# An antibody against a bacterial helix-turn-helix protein

An aspartate projects from a short loop between two helices of the target, a helix-turn-helix protein from the Rhizobium/Agrobacterium group. The starting antibody Fv met this residue with its heavy chain, while its light chain lay against the nearby helices. All structures and binding outcomes described here came from computation, not measurement.

Target sequence: MKASELIQAREQLDFTQAELANRLGLPLVEIQQLESGNREISTIHVLAFDMIRLQAARERKNVATLPPDLQSLVNHLGRQLYPS

Starting design: VH: EVQLQESGPSLVKPSQTLSLTCSVTGDSVSNRGFSWIRKFPGNKLEYMGYISWDGNTNYHPSLKSRISITRDTSKNQYYLQLNSVTTEDTATYYCARNNFDYWGQGTSVTVSS VL: DIVLTQSPATLSVTPGDSVSLSCRASQSILIFVHWYQQKSHESPRLLIKYASTLMSGIPSRFSGSGSGTDFTLSINSVETEDFGMYFCQQDAEYPFTFGGGTKLEIK

The predicted pose of the binder on its target:
Amino acid sequence: MKASELIQAREQLDFTQAELANRLGLPLVEIQQLESGNREISTIHVLAFDMIRLQAARERKNVATLPPDLQSLVNHLGRQLYPS
Amino acid sequence: EVQLQESGPSLVKPSQTLSLTCSVTGDSVSNRGFSWIRKFPGNKLEYMGYISWDGNTNYHPSLKSRISITRDTSKNQYYLQLNSVTTEDTATYYCARNNFDYWGQGTSVTVSS
Amino acid sequence: DIVLTQSPATLSVTPGDSVSLSCRASQSILIFVHWYQQKSHESPRLLIKYASTLMSGIPSRFSGSGSGTDFTLSINSVETEDFGMYFCQQDAEYPFTFGGGTKLEIK
Repeated sequence: MKASELIQAREQLDFTQAELANRLGLPLVEIQQLESGNREISTIHVLAFDMIRLQAARERKNVATLPPDLQSLVNHLGRQLYPS
Repeated sequence: EVQLQESGPSLVKPSQTLSLTCSVTGDSVSNRGFSWIRKFPGNKLEYMGYISWDGNTNYHPSLKSRISITRDTSKNQYYLQLNSVTTEDTATYYCARNNFDYWGQGTSVTVSS
Repeated sequence: DIVLTQSPATLSVTPGDSVSLSCRASQSILIFVHWYQQKSHESPRLLIKYASTLMSGIPSRFSGSGSGTDFTLSINSVETEDFGMYFCQQDAEYPFTFGGGTKLEIK
């Protein structure tokens, strides 16, 4: 994930950098270093952000905001929980 | 297209409460956050505060004791209340989407006896 | 509060000139500065996000540069429609703040 993609994803959720930092349990400066490109975005950051996307979609009752791969995962798990 | 439009009185007396409405079309106040910004005579812009998509608010520290930002999701509107106004609150008031990509036209408010 | 200082306060130019407008922050804001144009009797228009990202629909004669504390908005070959106020704004730290503006006017 590139820094510009993190910025875009955070803005799609309408989070400020401070709000994202708080939800991730990270210092604000860490988010700013990631989004400026001064620090590499690692797999841990991507996985944590995907969980925040899922939580936001649940709170907003709007799964259309999820990227397609997360929508597919949620749909797959839902079919396993509610087989018809 | 996203559109925002401010409405409210153009004249308010000192010590009263200024109340403004922002009507939003093309987007939802339940899915996005929105801000109030004002422009004083002399072209100084001041961020006043915002309301987030989930209804949480954040206010400029200098205004915190007298500002309130609220919303009505069924009308797709959000509101500014500024208590105990003085002539120093005379400004053009704007509503804007939180990343400031869309702004309303602005509404001029004069605080005068 | 982070103070954004814009210079010059007024810049008088002839259409066709190229110009640079300065925004300086009182502390590092990395790339978290945005540029707006405001014409007479209009609302602000977002031109550039994150120091250098040009918004969709904004002419390519506009560009932005800088990081840390020093930022520049450049207009290559000013057109008559470009005259007006230009503001920088930071969202690196609450409260969000705006610069005092640069007036671009015809010479």

Antibody residues are labelled heavy or light and numbered sequentially along each chain.

## The aspartate loop and its flanking helices

Round 1 put isoleucine in place of heavy Arg32, which formed a salt bridge from CDR-H1 to target Asp14. The substitution was predicted to impair binding and was dropped. No reliable pose emerged, suggesting that the starting interface depended on that charge pair.

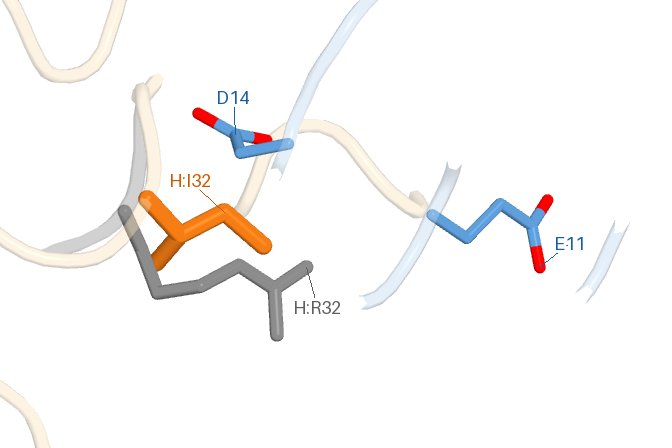
Isoleucine (orange) in place of heavy Arg32 (gray), overlaid on the earlier pose beside target Glu11 and Asp14 (blue). Here and below, any dashes link polar atoms that lie close in one sampled model; a bond that most other predictions lack is treated as absent in the text.

Round 2 combined glycine in place of heavy Asn31, phenylalanine in place of light Leu30 and glutamate in place of light Tyr50. The asparagine had grazed target Asp14 and Arg60, and the leucine rested on target Gln32 and Ser36. The tyrosine, in CDR-L2, lay against target Ile7 and Glu11 and hydrogen-bonded to Arg10 and Glu11. The modelled interaction got weaker, with no dependable pose. Losing the tyrosine's contacts was a plausible cause, though not an isolated one.

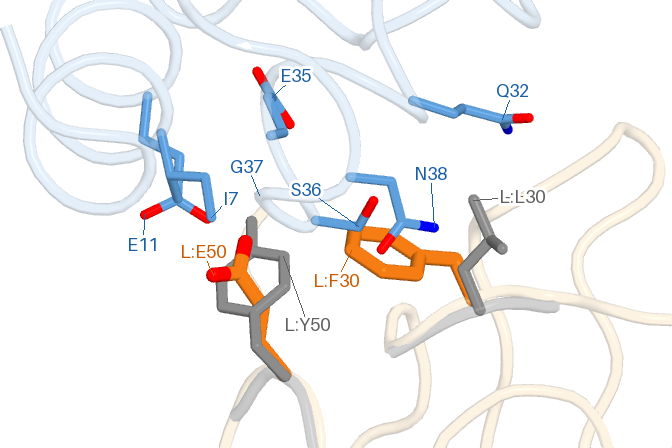
Light Glu50 and Phe30, overlaid on the earlier pose near target Ile7, Glu11, Gln32 and Ser36.

In round 3, phenylalanine stood in place of both light Leu30, beside target Gln32 and Ser36, and heavy Tyr50, which hydrogen-bonded from CDR-H2 to target Glu19. The pair was computed to be unfavorable, and the pose was uncertain. Either the added bulk or the missing hydroxyl could have been responsible.

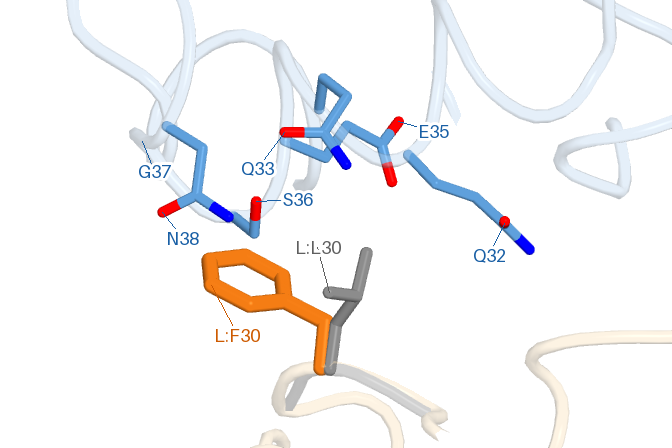
Light Phe30, overlaid on the earlier pose near target Gln32 and Ser36.

Round 4 tried phenylalanine in place of heavy Arg32, alanine in place of light Tyr50 and histidine in place of light Phe96. The first two had engaged target Asp14 and the first helix, respectively; the third only brushed target Thr16. This variant was expected to be a weaker binder. It could not be placed reliably, perhaps because two polar attachments disappeared together.

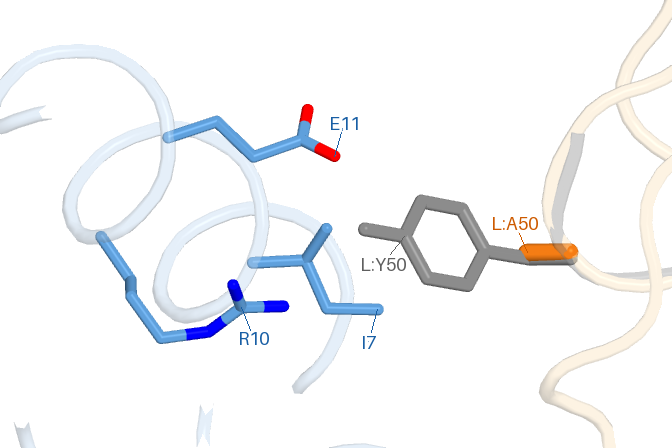
Light Ala50, overlaid on the earlier pose near target Ile7, Arg10 and Glu11.

Round 5 introduced asparagine in place of both light Leu30, which leaned on target Gln32 and Ser36, and light Ala92, whose backbone bonded to that glutamine. Binding was predicted to suffer. The new contacts were unresolved, but a small polar amide may have packed less well than leucine.

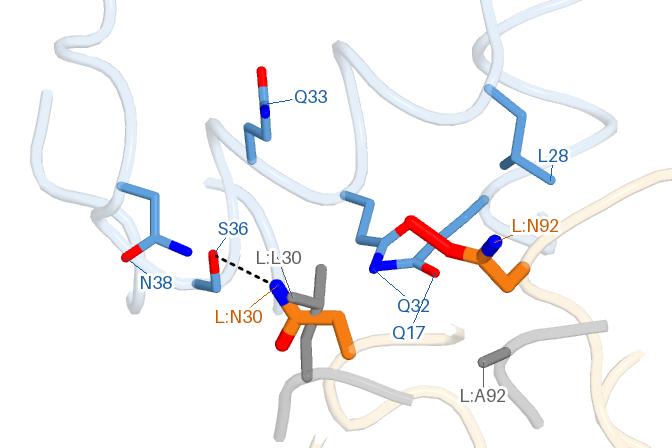
Light Asn30 and Asn92 near target Gln17, Gln32 and Ser36.

Round 6 placed tyrosine in place of heavy Gly33, whose backbone bonded to target Asp14, and asparagine in place of light Phe32, which covered target Gln17, Gln32 and Glu35. The combination was computed to be unfavorable, so the starting design remained the best design so far. No trustworthy pose was found; a large ring may have crowded the backbone's approach to the aspartate.

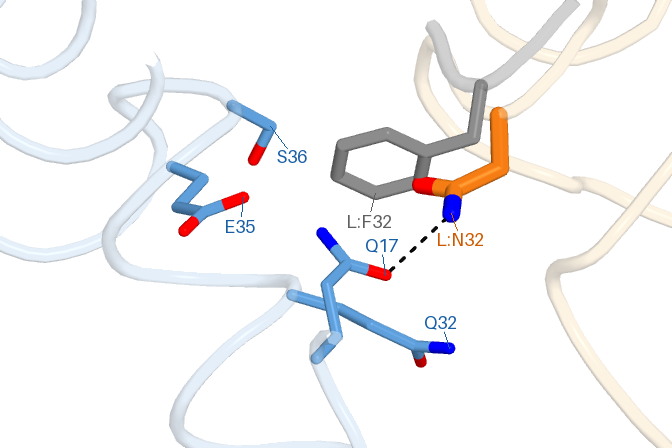
Light Asn32 near target Gln17, Gln32 and Glu35.

## The heavy-chain loops

Round 7 brought glutamine in place of heavy Asn31, which only skimmed target Asp14 and Arg60, and phenylalanine in place of heavy Asn99, a CDR-H3 residue without a lasting contact. Together they were predicted to improve binding greatly, and both were kept. The glutamine hydrogen-bonded to target Asn62 and the backbone of Arg60, while the phenylalanine lay across target Glu11, Asp14, Phe15 and Thr16. Longer reach and broader packing probably helped, although their shares could not be separated.

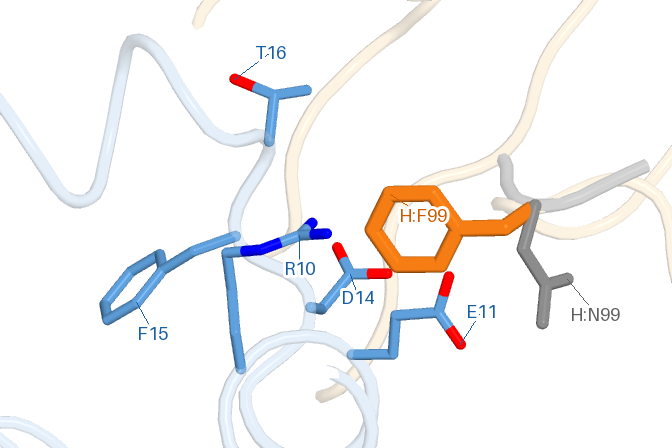
Heavy Phe99 beside target Glu11, Asp14, Phe15 and Thr16.

Round 8 tested tyrosine in place of heavy Asp54, a CDR-H2 residue with no consistent partner. The modelled interaction got stronger, and the substitution was carried forward. The ring met target Phe15 and Glu19, with a hydrogen bond to the latter. Heavy Gln31 also engaged target Arg60 more fully, and heavy Trp53 bonded to the backbone of target Leu13. Added packing and the removal of negative charge near an acidic surface were both likely benefits.

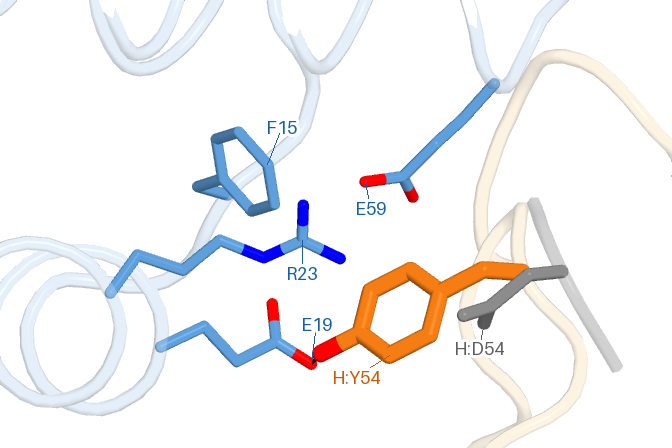
Heavy Tyr54 among target Phe15, Glu19, Arg23 and Glu59.

## Aromatic residues along the acidic face

Round 9 paired lysine in place of heavy Tyr50, the partner of target Glu19, with leucine in place of light Phe32, which touched target Gln17, Gln32 and Glu35. The result was expected to be a much weaker binder than the best design so far. The lysine formed a salt bridge with target Asp14, the leucine met target Gln17 and Leu28, and the antibody shifted. Hydrogen bonds from heavy Gln31 and Gly33 were lost, which apparently outweighed the new charge pair.

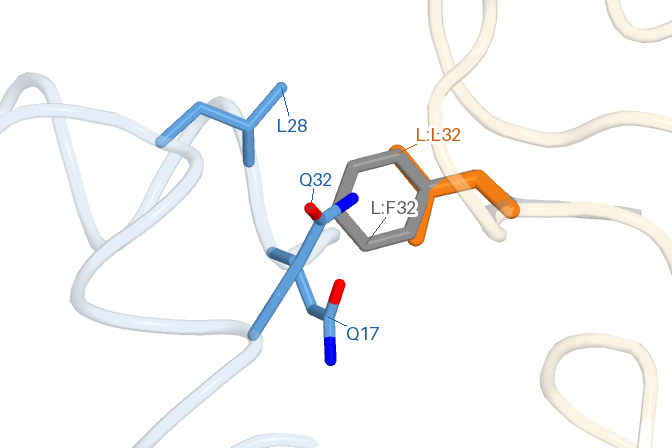
Light Leu32 near target Gln17, Leu28 and Gln32, with the earlier antibody overlaid on the new pose.

Round 10 put aspartate in place of light Tyr50, still in contact with target Ile7, Arg10 and Glu11. This alone was predicted to impair binding severely, leaving no credible pose. Variants with glutamate or alanine here had also fared poorly, so loss of the ring and hydroxyl was the likeliest common cause. Repulsion from target Glu11 may have further penalized the acids.

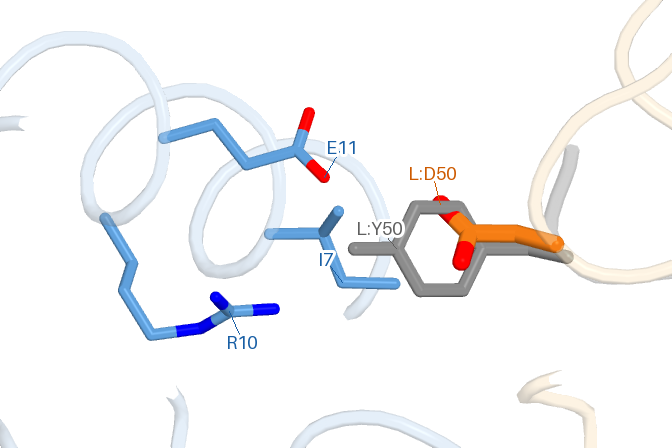
Light Asp50, overlaid on the earlier pose near target Ile7, Arg10 and Glu11.

Round 11 used aspartate in place of heavy Asn98, which hydrogen-bonded to target Asp14, and tyrosine in place of heavy Phe99, which covered the same loop. The modelled interaction got far weaker, and its geometry was unsettled. Two facing carboxylates may have repelled each other, or the added hydroxyl may have lacked room.

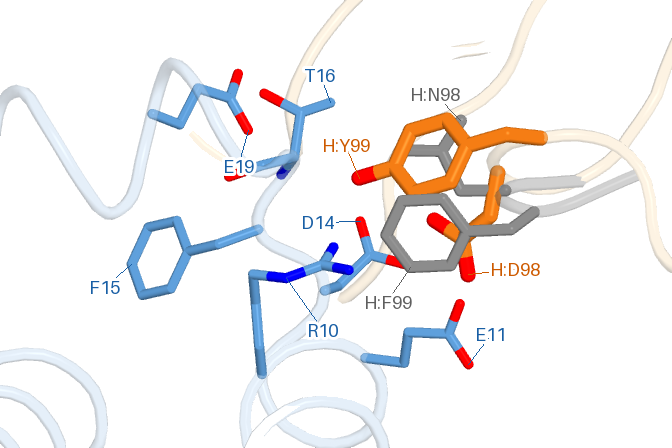
Heavy Asp98 and Tyr99, overlaid on the earlier pose near target Glu11, Asp14 and Thr16.

## The glutamine patch and the opposite rim

In round 12, CDR-L1 received isoleucine in place of light Leu30 and valine in place of light Ile31. Both old residues had rested on target Ser36, and the leucine also on Gln32. The pair was computed to be unfavorable. Both replacements made only glancing contact, and heavy Asn98 lost its bond to target Asp14, suggesting that length and branching mattered beyond hydrophobicity.

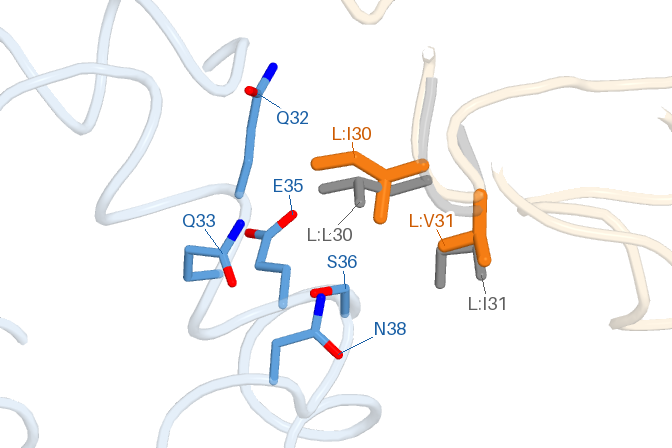
Light Ile30 and Val31 near target Gln32, Gln33, Ser36 and Asn38.

Round 13 tried isoleucine in place of light Ala92, the CDR-L3 residue bonded through its backbone to target Gln32. The variant was expected to be a weaker binder and was set aside. The bond survived and packing against the glutamine increased, so the contacts did not explain the result.

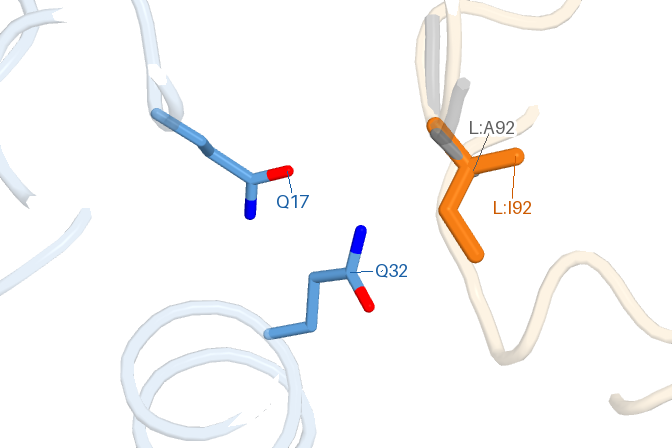
Light Ile92 beside target Gln17 and Gln32.

Round 14 combined leucine in place of both heavy Arg32 and heavy Phe100 with asparagine in place of light Phe32. By then the arginine merely leaned on target Asp14. Heavy Phe100 had no stable target contact, and light Phe32 covered target Gln17, Gln32 and Glu35. The set was predicted to improve binding, and all three were kept.

Heavy Leu32 preserved the packing on target Asp14, heavy Leu100 remained without a steady partner, and light Asn32 hydrogen-bonded to target Gln17. The backbone of heavy Ser30 gained a bond to target Arg60, while heavy Trp53 lost some contacts. The arginine may have become dispensable once its salt bridge was gone, but no single substitution could be credited. The same asparagine had been part of round 6, a reminder that a combination's outcome need not apply to each member.

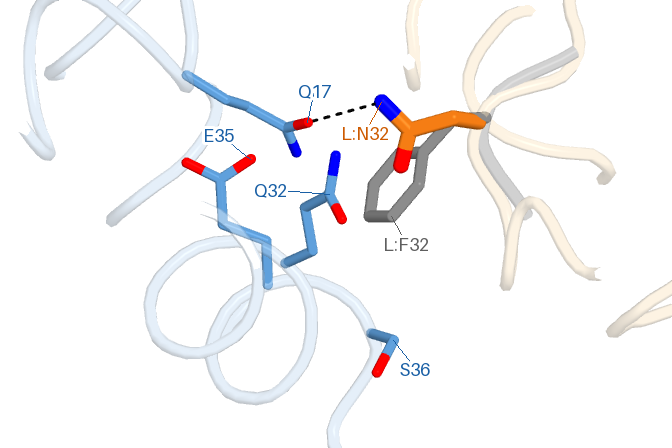
Light Asn32 beside target Gln17, Gln32, Glu35 and Ser36.

Round 15 put proline in place of heavy Tyr54 and valine in place of light Leu30. The tyrosine now lay among target Leu13, Asp14, Phe15, Glu59 and Arg60, bonding to Arg60 and the Leu13 backbone; the leucine touched target Gln32, Gln33 and Ser36. The modelled interaction got weaker. Both smaller residues scarcely reached the target, and heavy Ser30 and Gln31 lost their bonds to target Arg60, possibly because the tyrosine had helped position it.

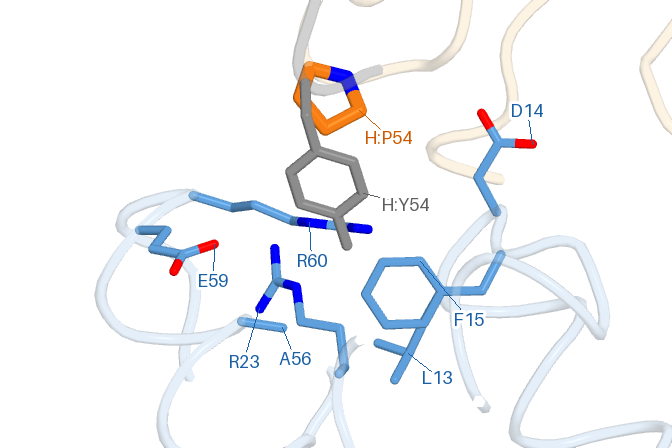
Heavy Pro54 near target Leu13, Phe15, Glu59 and Arg60.

## The interface as a whole

The best design overall came from round 14 and was expected to be a far stronger binder than the start. It carried heavy Gln31, Leu32, Tyr54, Phe99 and Leu100, together with light Asn32.

Final design: VH: EVQLQESGPSLVKPSQTLSLTCSVTGDSVSQLGFSWIRKFPGNKLEYMGYISWYGNTNYHPSLKSRISITRDTSKNQYYLQLNSVTTEDTATYYCARNFLDYWGQGTSVTVSS VL: DIVLTQSPATLSVTPGDSVSLSCRASQSILINVHWYQQKSHESPRLLIKYASTLMSGIPSRFSGSGSGTDFTLSINSVETEDFGMYFCQQDAEYPFTFGGGTKLEIK

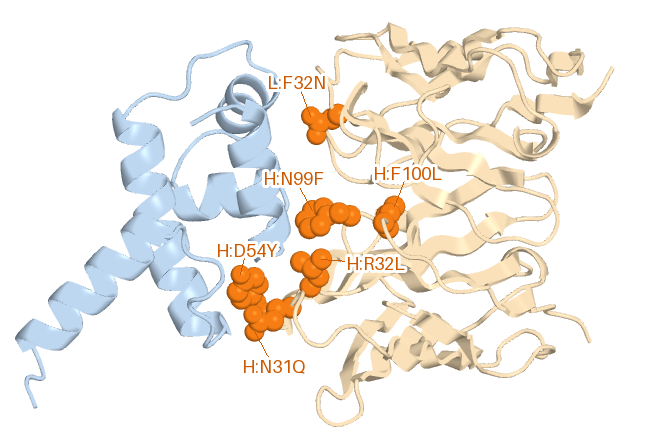
The final complex, with the target pale blue, the antibody pale orange and the substituted side chains as orange spheres.

The predictions favored surrounding target Asp14 with neutral partners: hydrogen bonds from heavy Asn98 and the Gly33 backbone, and packing from heavy Leu32, Trp53 and Phe99. Around target Arg60, they favored a long amide at heavy 31 and tyrosine at heavy 54. Tyrosine was also preferred at light 50, against target Arg10 and Glu11, and at heavy 50, against target Glu19. The glutamine patch was best matched by light Leu30, Ile31, Asn32 and a small Ala92.

The clearest single-substitution evidence supported light Tyr50, heavy Tyr54 and light Ala92. Largely through combined substitutions, the predictions argued against acids facing target Glu11 or Asp14, lysine at heavy 50, bulk at heavy 33, and shortened or reshaped side chains at light 30 and 31.